# Fitting an antibody Fv to HmoB

The surface that the binder covers on HmoB, a heme-degrading monooxygenase from Bacilli, takes in helices, strands and a stretch of loop. All structures and binding changes here are computed, and none has been checked by measurement.

Target sequence: MFEAHNRLQVQSEEQSQMLEQRFSKAAEHMKKVPGFVKFSMLRAHDGSHYLVKTLWESEQHFHDWVKSPHFQAAHGGREQGGQAEVATYRVIY

Starting Fv: VH: QVQLQQSGAELARPGASVKLSCKATGYTSDFSLFQWVKQRPGQGMEWIGAILTPDGDARYTQKFKGKATLTADKSSSTAFMQLRSLASEDSAVYYCARQPLTLFGWSSEYWGQGTTLTVSS VL: QAVVTQESALTTSPGETVTLTCRSSTGIGSEEYSINWVQEKPDHLFTGLIGGTSNRFPGVPARFSGSLIGDKAALTITGAQTEDEAIYFCALESFNSTVFGGGTKLTVL

Residues marked HC (heavy chain) or LC (light chain) are the binder's, and unmarked ones are the target's. Numbering runs sequentially along each chain. Each round mutates the current lead, the best design so far, and is compared with it.

## CDR-H3 and the neighboring loops

Q: Round 1 changes HC proline 100 to glycine and LC glutamate 31 to aspartate. The starting design has no reliable pose to read contacts from. What happens?

A: The pair is expected to enhance affinity and becomes the current lead. HC Gly100 only grazes Glu85, and LC Asp31 grazes Gln72 and Ala73. Glycine may free CDR-H3 to settle, though neither mutation is tested alone.

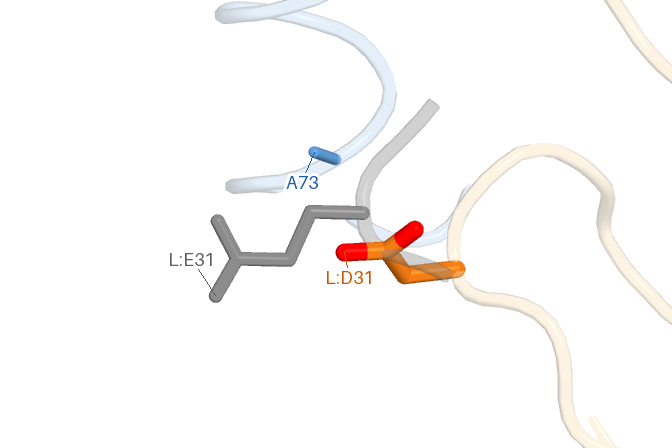
LC glutamate 31 to aspartate near Ala73, with the old side chain gray, the new one orange and target residues blue. The close-ups each come from a single predicted structure, whose polar contacts are dashed; the discussion ignores those that don't recur across predictions.

Q: Round 2 changes HC threonine 28 to histidine and HC glycine 105 to glutamate. The threonine has no steady contact, while the glycine brushes Phe71, His75 and Arg78. How does this fare?

A: The modelled interaction gets much weaker, and both are dropped. No reliable pose remains. Perhaps the loop needs glycine's flexibility, but the histidine could also be responsible.

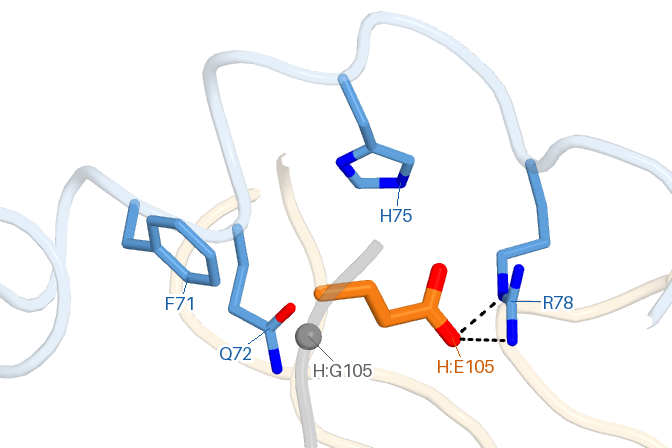
HC glycine 105 to glutamate, with Phe71, Gln72, His75 and Arg78.

Q: HC Phe104 rests against Leu19, Arg22, Phe23 and Gln83. What follows in round 3, from HC phenylalanine 104 to threonine?

A: Predicted affinity is about unchanged, so phenylalanine stays. Threonine still touches Phe23 and hydrogen-bonds to Gln83, which may offset the lost nonpolar contact.

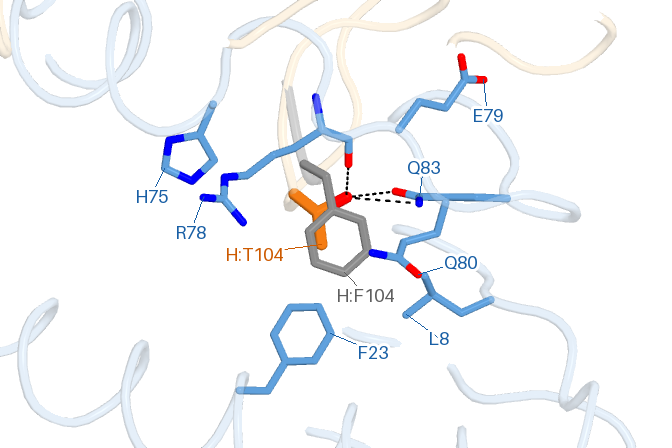
HC phenylalanine 104 to threonine, with target residues including Phe23 and Gln83.

Q: Round 4 combines HC phenylalanine 31 to tyrosine, HC leucine 52 to phenylalanine, HC threonine 102 to isoleucine and LC serine 30 to asparagine. The old HC residues meet Phe62 and His63, Lys67, and Gln83 (by a hydrogen bond), respectively; the serine has no steady partner. What results?

A: This is a far better predicted binder, and all four carry forward. In a shifted pose, HC Tyr31 hydrogen-bonds to Glu59 and His63 and lies against Phe62, Val86 and Thr88. HC Phe52 covers His63, Val66 and Lys67, and HC Ile102 meets Gln80, Gln83 and Glu85. LC Asn30 stays unengaged. Added polar bonds and broader packing probably both contribute.

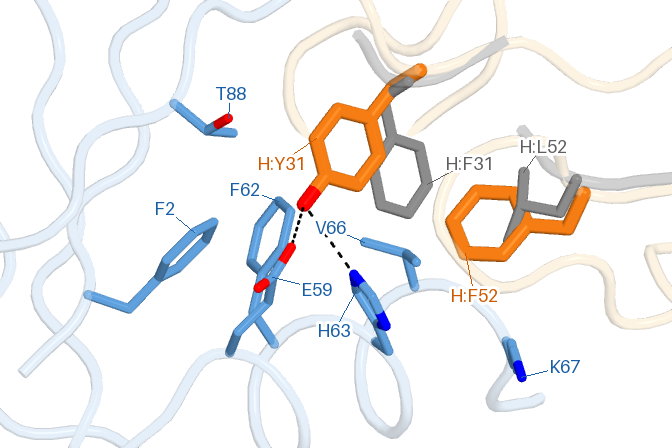
HC phenylalanine 31 to tyrosine and HC leucine 52 to phenylalanine, with Glu59, Phe62, His63, Val66 and Lys67.

## The helix around His63 and the nearby pocket

Q: HC Leu101 nestles among Phe62, Val66, Phe71 and Val86, pairing its backbone with that of Val86. What does round 5, HC leucine 101 to arginine, do?

A: It is expected to reduce affinity sharply and is discarded. Arginine hydrogen-bonds to the backbone of Val66 and Ser68, the pose moves, and HC Ser29 and HC Arg98 lose Glu85. A long, charged side chain probably fits this hydrophobic pocket badly.

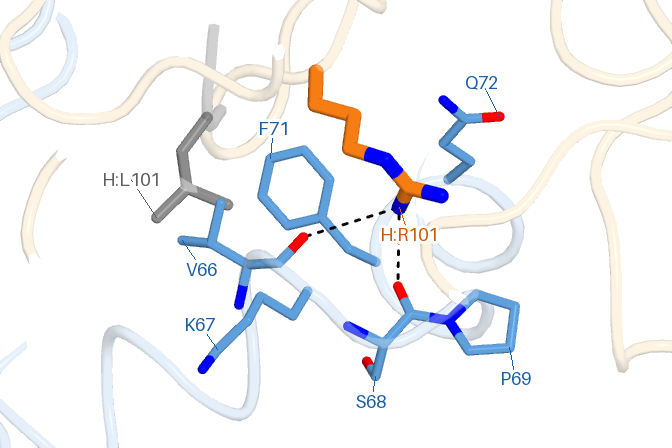
HC leucine 101 to arginine near Val66, Ser68, Phe71 and Gln72, with the old binder laid onto the new pose.

Q: Round 6 changes HC tyrosine 31 to phenylalanine, at the residue that bonds to Glu59 and His63. What is the effect?

A: The modelled interaction gets far weaker, so tyrosine stays. The ring still meets Phe62 and Val86, but both hydrogen bonds vanish, the pose shifts, and the bonds to Glu85 go too. Since only the hydroxyl differs, it appears to anchor the arrangement.

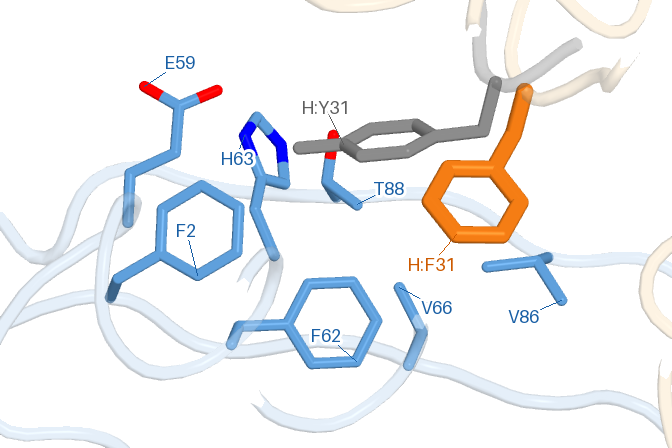
HC tyrosine 31 to phenylalanine, with Glu59, Phe62, His63 and Val86.

Q: Round 7 makes HC threonine 28 to alanine, HC aspartate 57 to glutamate, HC leucine 103 to glycine and LC asparagine 55 to serine. The threonine grazes Glu85, the aspartate salt-bridges Lys67, the leucine lies against Asn6, Phe23 and Val52, and the asparagine grazes Gly77 and Gln80. How do they fare?

A: The result is a much poorer predicted binder and is set aside. HC Glu57 keeps the salt bridge, but HC Gly103 merely brushes His75 and lacks leucine's backbone bond to Gln83. The vacated space is a plausible cause, though not an isolated one.

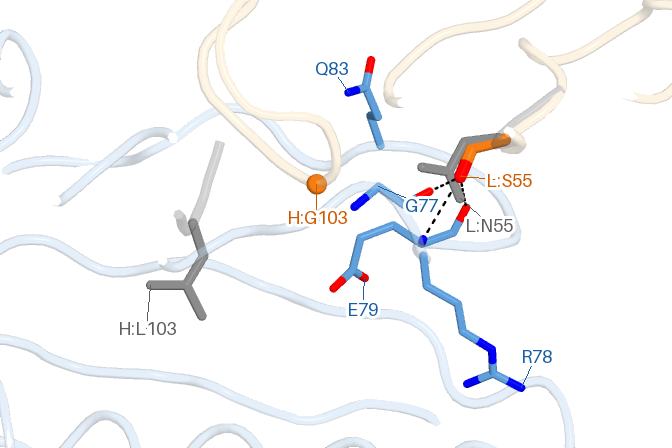
HC leucine 103 to glycine and LC asparagine 55 to serine near Gly77 and Gln83, with the old binder laid onto the new pose.

Q: Round 8 joins HC tyrosine 31 to phenylalanine, HC proline 54 to lysine, HC leucine 103 to methionine and LC serine 34 to tryptophan. Beyond the tyrosine and leucine contacts above, the proline skims His63 and the serine skims Gln72 and His75. What happens?

A: Predicted affinity falls steeply, and none is kept. HC Lys54 salt-bridges Glu59, HC Met103 adds Phe39, and LC Trp34 leans on Gln72, His75 and Gln80. Losing the tyrosine hydroxyl could explain the fall despite these gains, as in round 6.

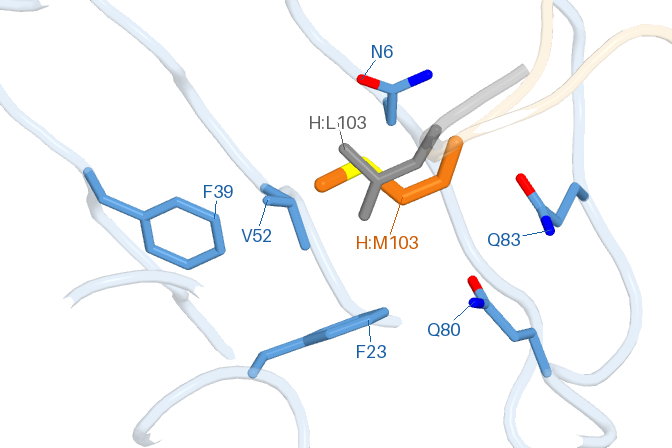
HC leucine 103 to methionine, with Asn6, Phe23, Phe39 and Val52.

Q: Round 9 tries HC phenylalanine 52 to leucine and LC threonine 53 to histidine. The ring covers His63, Val66 and Lys67; the threonine skims Gly77. What comes of it?

A: The pair is expected to reduce affinity greatly and is dropped. The model finds no dependable pose. Leucine may cover too little of the helix, although the histidine cannot be cleared.

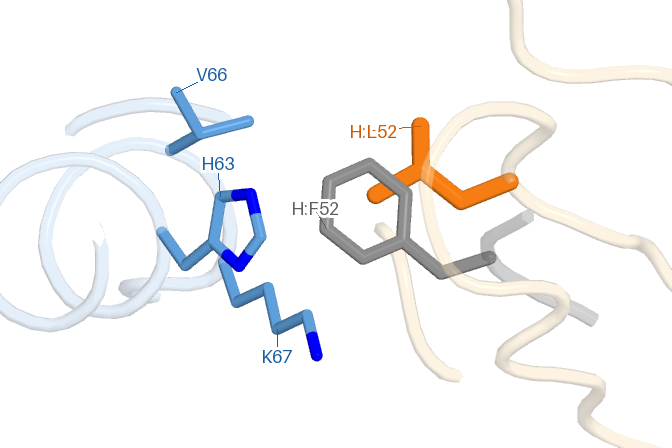
HC phenylalanine 52 to leucine, with His63, Val66 and Lys67.

Q: Round 10 pairs HC tyrosine 31 to phenylalanine with HC glycine 100 to proline. The tyrosine bonds to Glu59 and His63, and the glycine grazes Glu85. What is the outcome?

A: The modelled interaction is much weaker, and the current lead stands. HC Pro100 presses on Glu85, while the tyrosine's bonds and the HC Leu103 backbone bond to Gln83 disappear. The missing hydroxyl may suffice, leaving proline's share unclear.

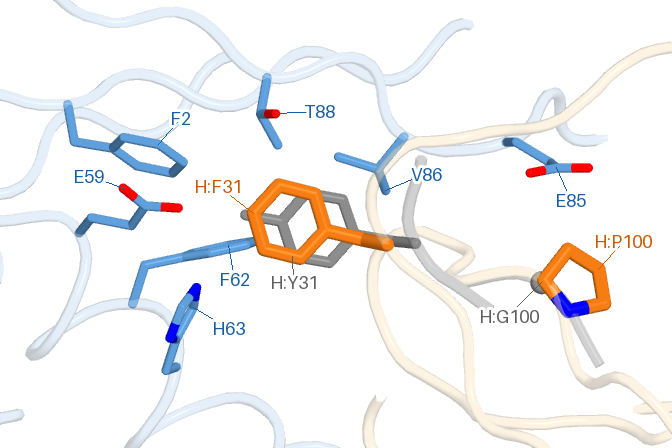
HC tyrosine 31 to phenylalanine and HC glycine 100 to proline, with Glu59, His63 and Glu85.

## The light-chain edge and the target's loop

Q: LC Asn55 lightly touches Gly77 and Gln80. What about round 11, LC asparagine 55 to tyrosine?

A: This far poorer predicted binder is not retained. The ring lies along Gly81, Gly82 and Gln83 and bonds to the Gln83 backbone. However, HC Ile102 loses Gln80 and Gln83, and HC Ser29 loses Glu85, suggesting that tyrosine competes with the heavy chain for this loop.

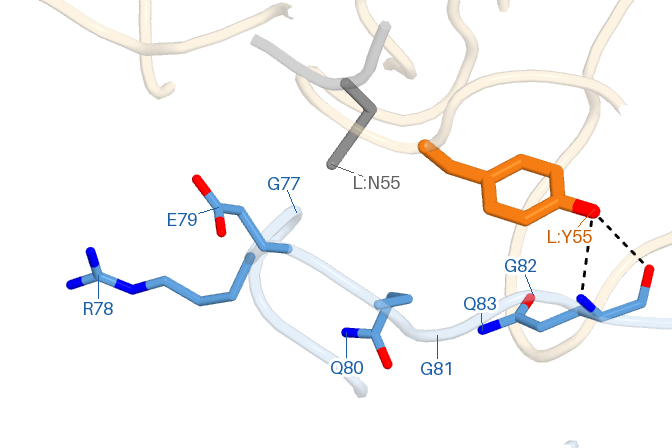
LC asparagine 55 to tyrosine, with the loop from Gly77 to Gln83.

Q: Round 12 changes LC glutamate 93 to lysine, where the glutamate just reaches Gln72. What does reversing the charge do?

A: It is expected to enhance affinity and joins the current lead. Lysine has no steady target contact. HC Trp106 gains Val66, while HC Phe104 loses Ala74 and a backbone bond to His75. These contacts do not explain the gain.

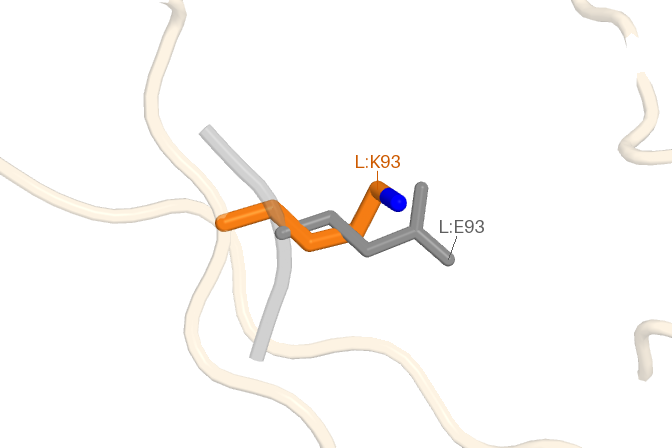
LC glutamate 93 to lysine, with no target residue close enough to draw.

Q: Round 13 makes HC aspartate 55 to serine, HC glycine 100 to valine, HC isoleucine 102 to proline and HC phenylalanine 104 to tryptophan. In order, the old residues salt-bridge Lys67, graze Glu85, meet Gln83 and Glu85, and sit against Ala26, Met30 and Phe39. What follows?

A: The modelled interaction weakens drastically, and all are discarded. No trustworthy pose survives. A lost charge pair or a stiffer, bulkier CDR-H3 could be responsible.

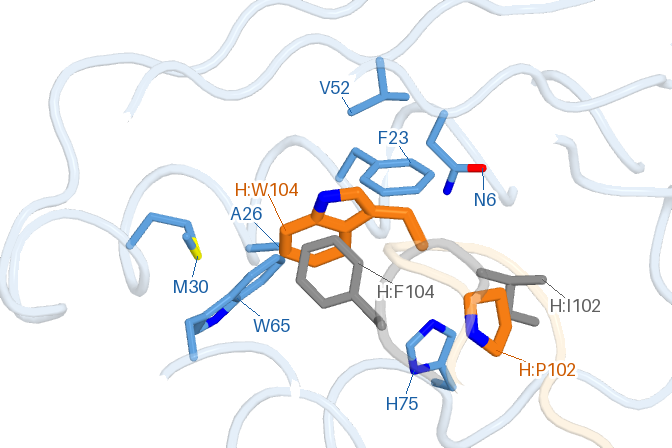
HC phenylalanine 104 to tryptophan and HC isoleucine 102 to proline, with Phe23, Ala26, Met30 and Trp65.

Q: Round 14 combines HC aspartate 55 to tyrosine, HC glycine 105 to serine, LC aspartate 31 to asparagine and LC glutamate 32 to tyrosine. The HC aspartate pairs with Lys67, the glycine skims Phe71 and Gln72, and both LC residues skim Pro69. How does it turn out?

A: It is a much poorer predicted binder and goes no further. HC Tyr55 meets His63 and Val66 without a salt bridge, and HC Ser105 bonds to the backbone from Arg78 to Gln80. The pose shifts and HC Tyr31 loses its hydrogen bonds, which probably outweighs the new contacts.

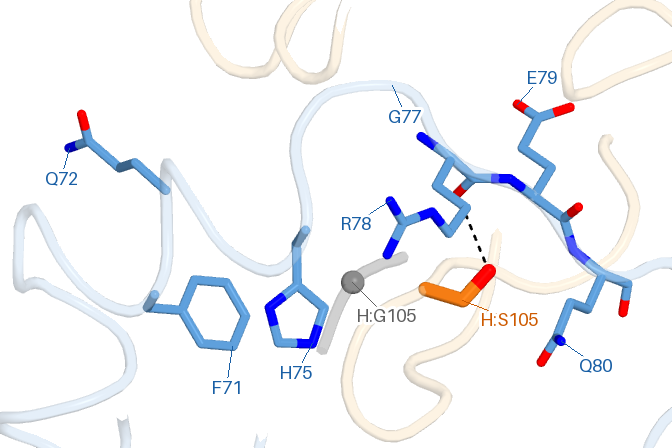
HC glycine 105 to serine, with Phe71, Gln72, Arg78, Glu79 and Gln80.

## In and around CDR-H3

Q: Round 15 changes HC threonine 53 to leucine and HC serine 108 to glycine, neither in steady contact with the target. What happens?

A: The modelled interaction gets stronger, and both enter the current lead. Neither new residue engages the target, but HC Tyr31 picks up packing with Val86. An indirect effect on loop shape is possible.

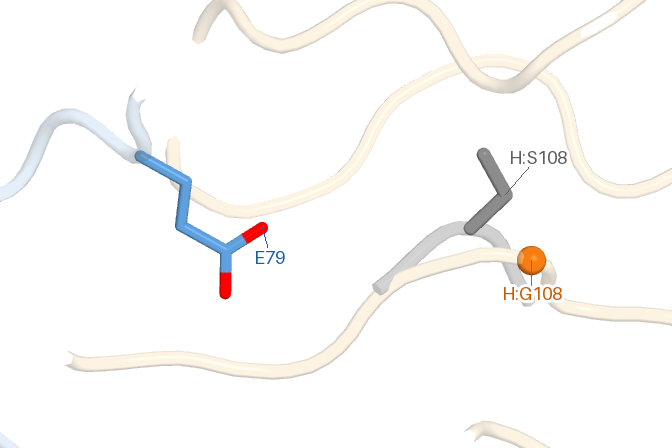
HC serine 108 to glycine, with Glu79.

Q: Round 16 tries HC leucine 101 to tyrosine and LC glycine 52 to methionine. The leucine fills the pocket by Phe62 and Phe71, and the glycine skims Gly77. What results?

A: Affinity is expected to drop sharply, so neither stays. HC Tyr101 bonds to Trp65 but loses Phe71, and LC Met52 only brushes Gln72. The ring may fit less well than leucine, though methionine could contribute.

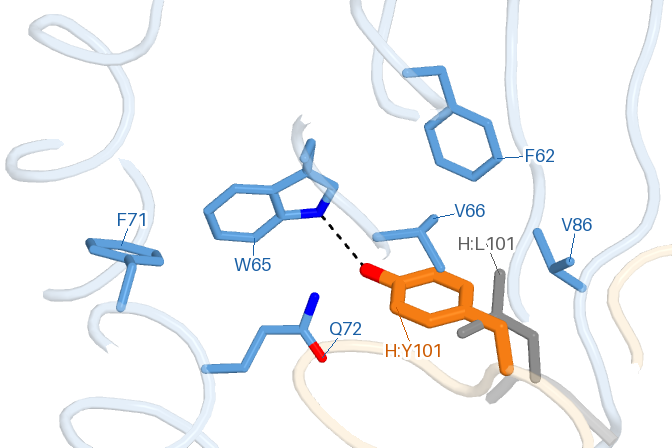
HC leucine 101 to tyrosine, with Phe62, Trp65, Val66, Phe71 and Val86.

Q: Round 17 makes HC isoleucine 102 to tryptophan and LC serine 54 to phenylalanine. The isoleucine rests on Gln83, and the serine grazes Arg78. How do the rings fare?

A: They give a poorer predicted binder and are dropped. HC Trp102 still meets Gln83, and LC Phe54 skims Gly76 and Gly77. HC Leu103 loses its backbone bond to Gln83, perhaps because the added bulk nudges the loop.

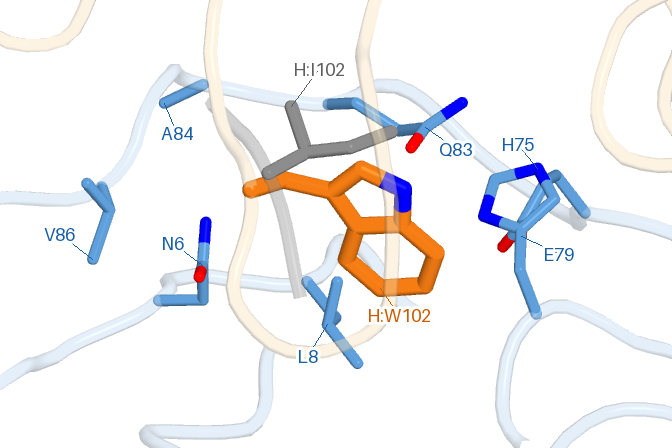
HC isoleucine 102 to tryptophan, with target residues including Gln83, Ala84 and Val86.

Q: Round 18 changes HC leucine 101 to tryptophan, against Phe62, Val66, Phe71 and Val86. What is the effect?

A: The modelled interaction gets much weaker, and leucine stays. Tryptophan keeps the same partners and the Val86 backbone bond, so the contacts alone offer no explanation. Together with arginine and tyrosine, it suggests a pocket sized for a smaller side chain.

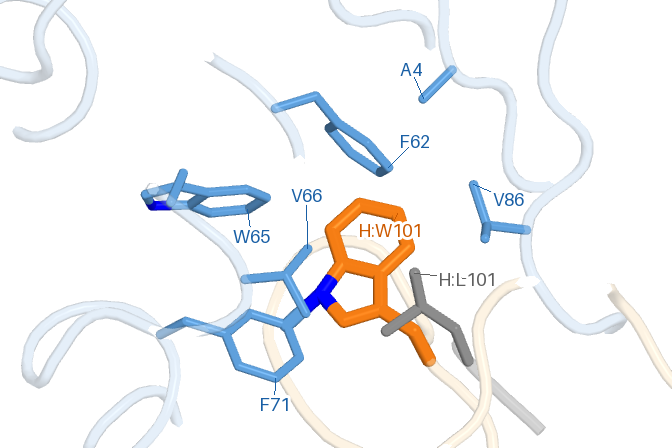
HC leucine 101 to tryptophan, with Phe62, Val66, Phe71 and Val86.

## The assembled interface

The best design comes from round 15 and carries the mutations of rounds 1, 4, 12 and 15. It is a far better predicted binder than the start, with a confidently modelled interface.

Final Fv: VH: QVQLQQSGAELARPGASVKLSCKATGYTSDYSLFQWVKQRPGQGMEWIGAIFLPDGDARYTQKFKGKATLTADKSSSTAFMQLRSLASEDSAVYYCARQGLILFGWSGEYWGQGTTLTVSS VL: QAVVTQESALTTSPGETVTLTCRSSTGIGNDEYSINWVQEKPDHLFTGLIGGTSNRFPGVPARFSGSLIGDKAALTITGAQTEDEAIYFCALKSFNSTVFGGGTKLTVL

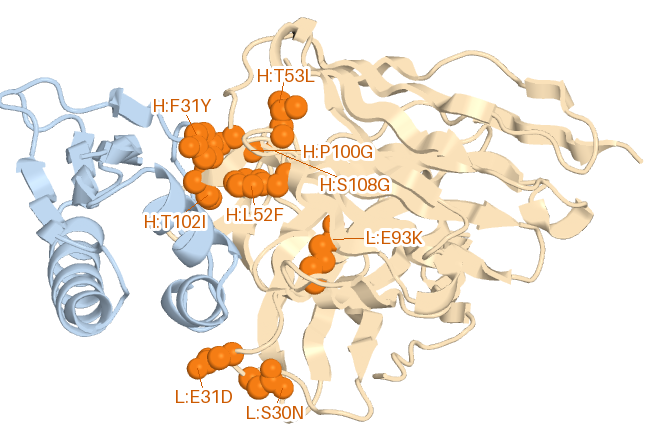
The whole final complex, with the target pale blue, the binder pale orange and side chains that differ from the start as orange spheres.

The predictions most clearly favor tyrosine at HC 31, whose hydroxyl reaches Glu59 and His63, and leucine at HC 101, compact and nonpolar among Phe62, Val66, Phe71 and Val86. Evidence from combined mutations also points to an aromatic ring at HC 52 and a hydrophobic side chain at HC 103, against Asn6, Phe23 and Val52. HC Phe104 sits among Phe23, Met30 and Trp65, though threonine did about as well in an earlier pose.

Around this core, the model places HC Asp55 and HC Asp57 against Lys67, and HC Ser29 and HC Arg98 against Glu85. It favors lysine over glutamate at LC 93 and, less certainly, glycine at HC 100 and HC 105.

The predictions argue against removing the HC Tyr31 hydroxyl, putting arginine or large rings at HC 101, and crowding the loop around Gln83 with tyrosine at LC 55. New contacts that displace existing ones often come with weaker predicted binding.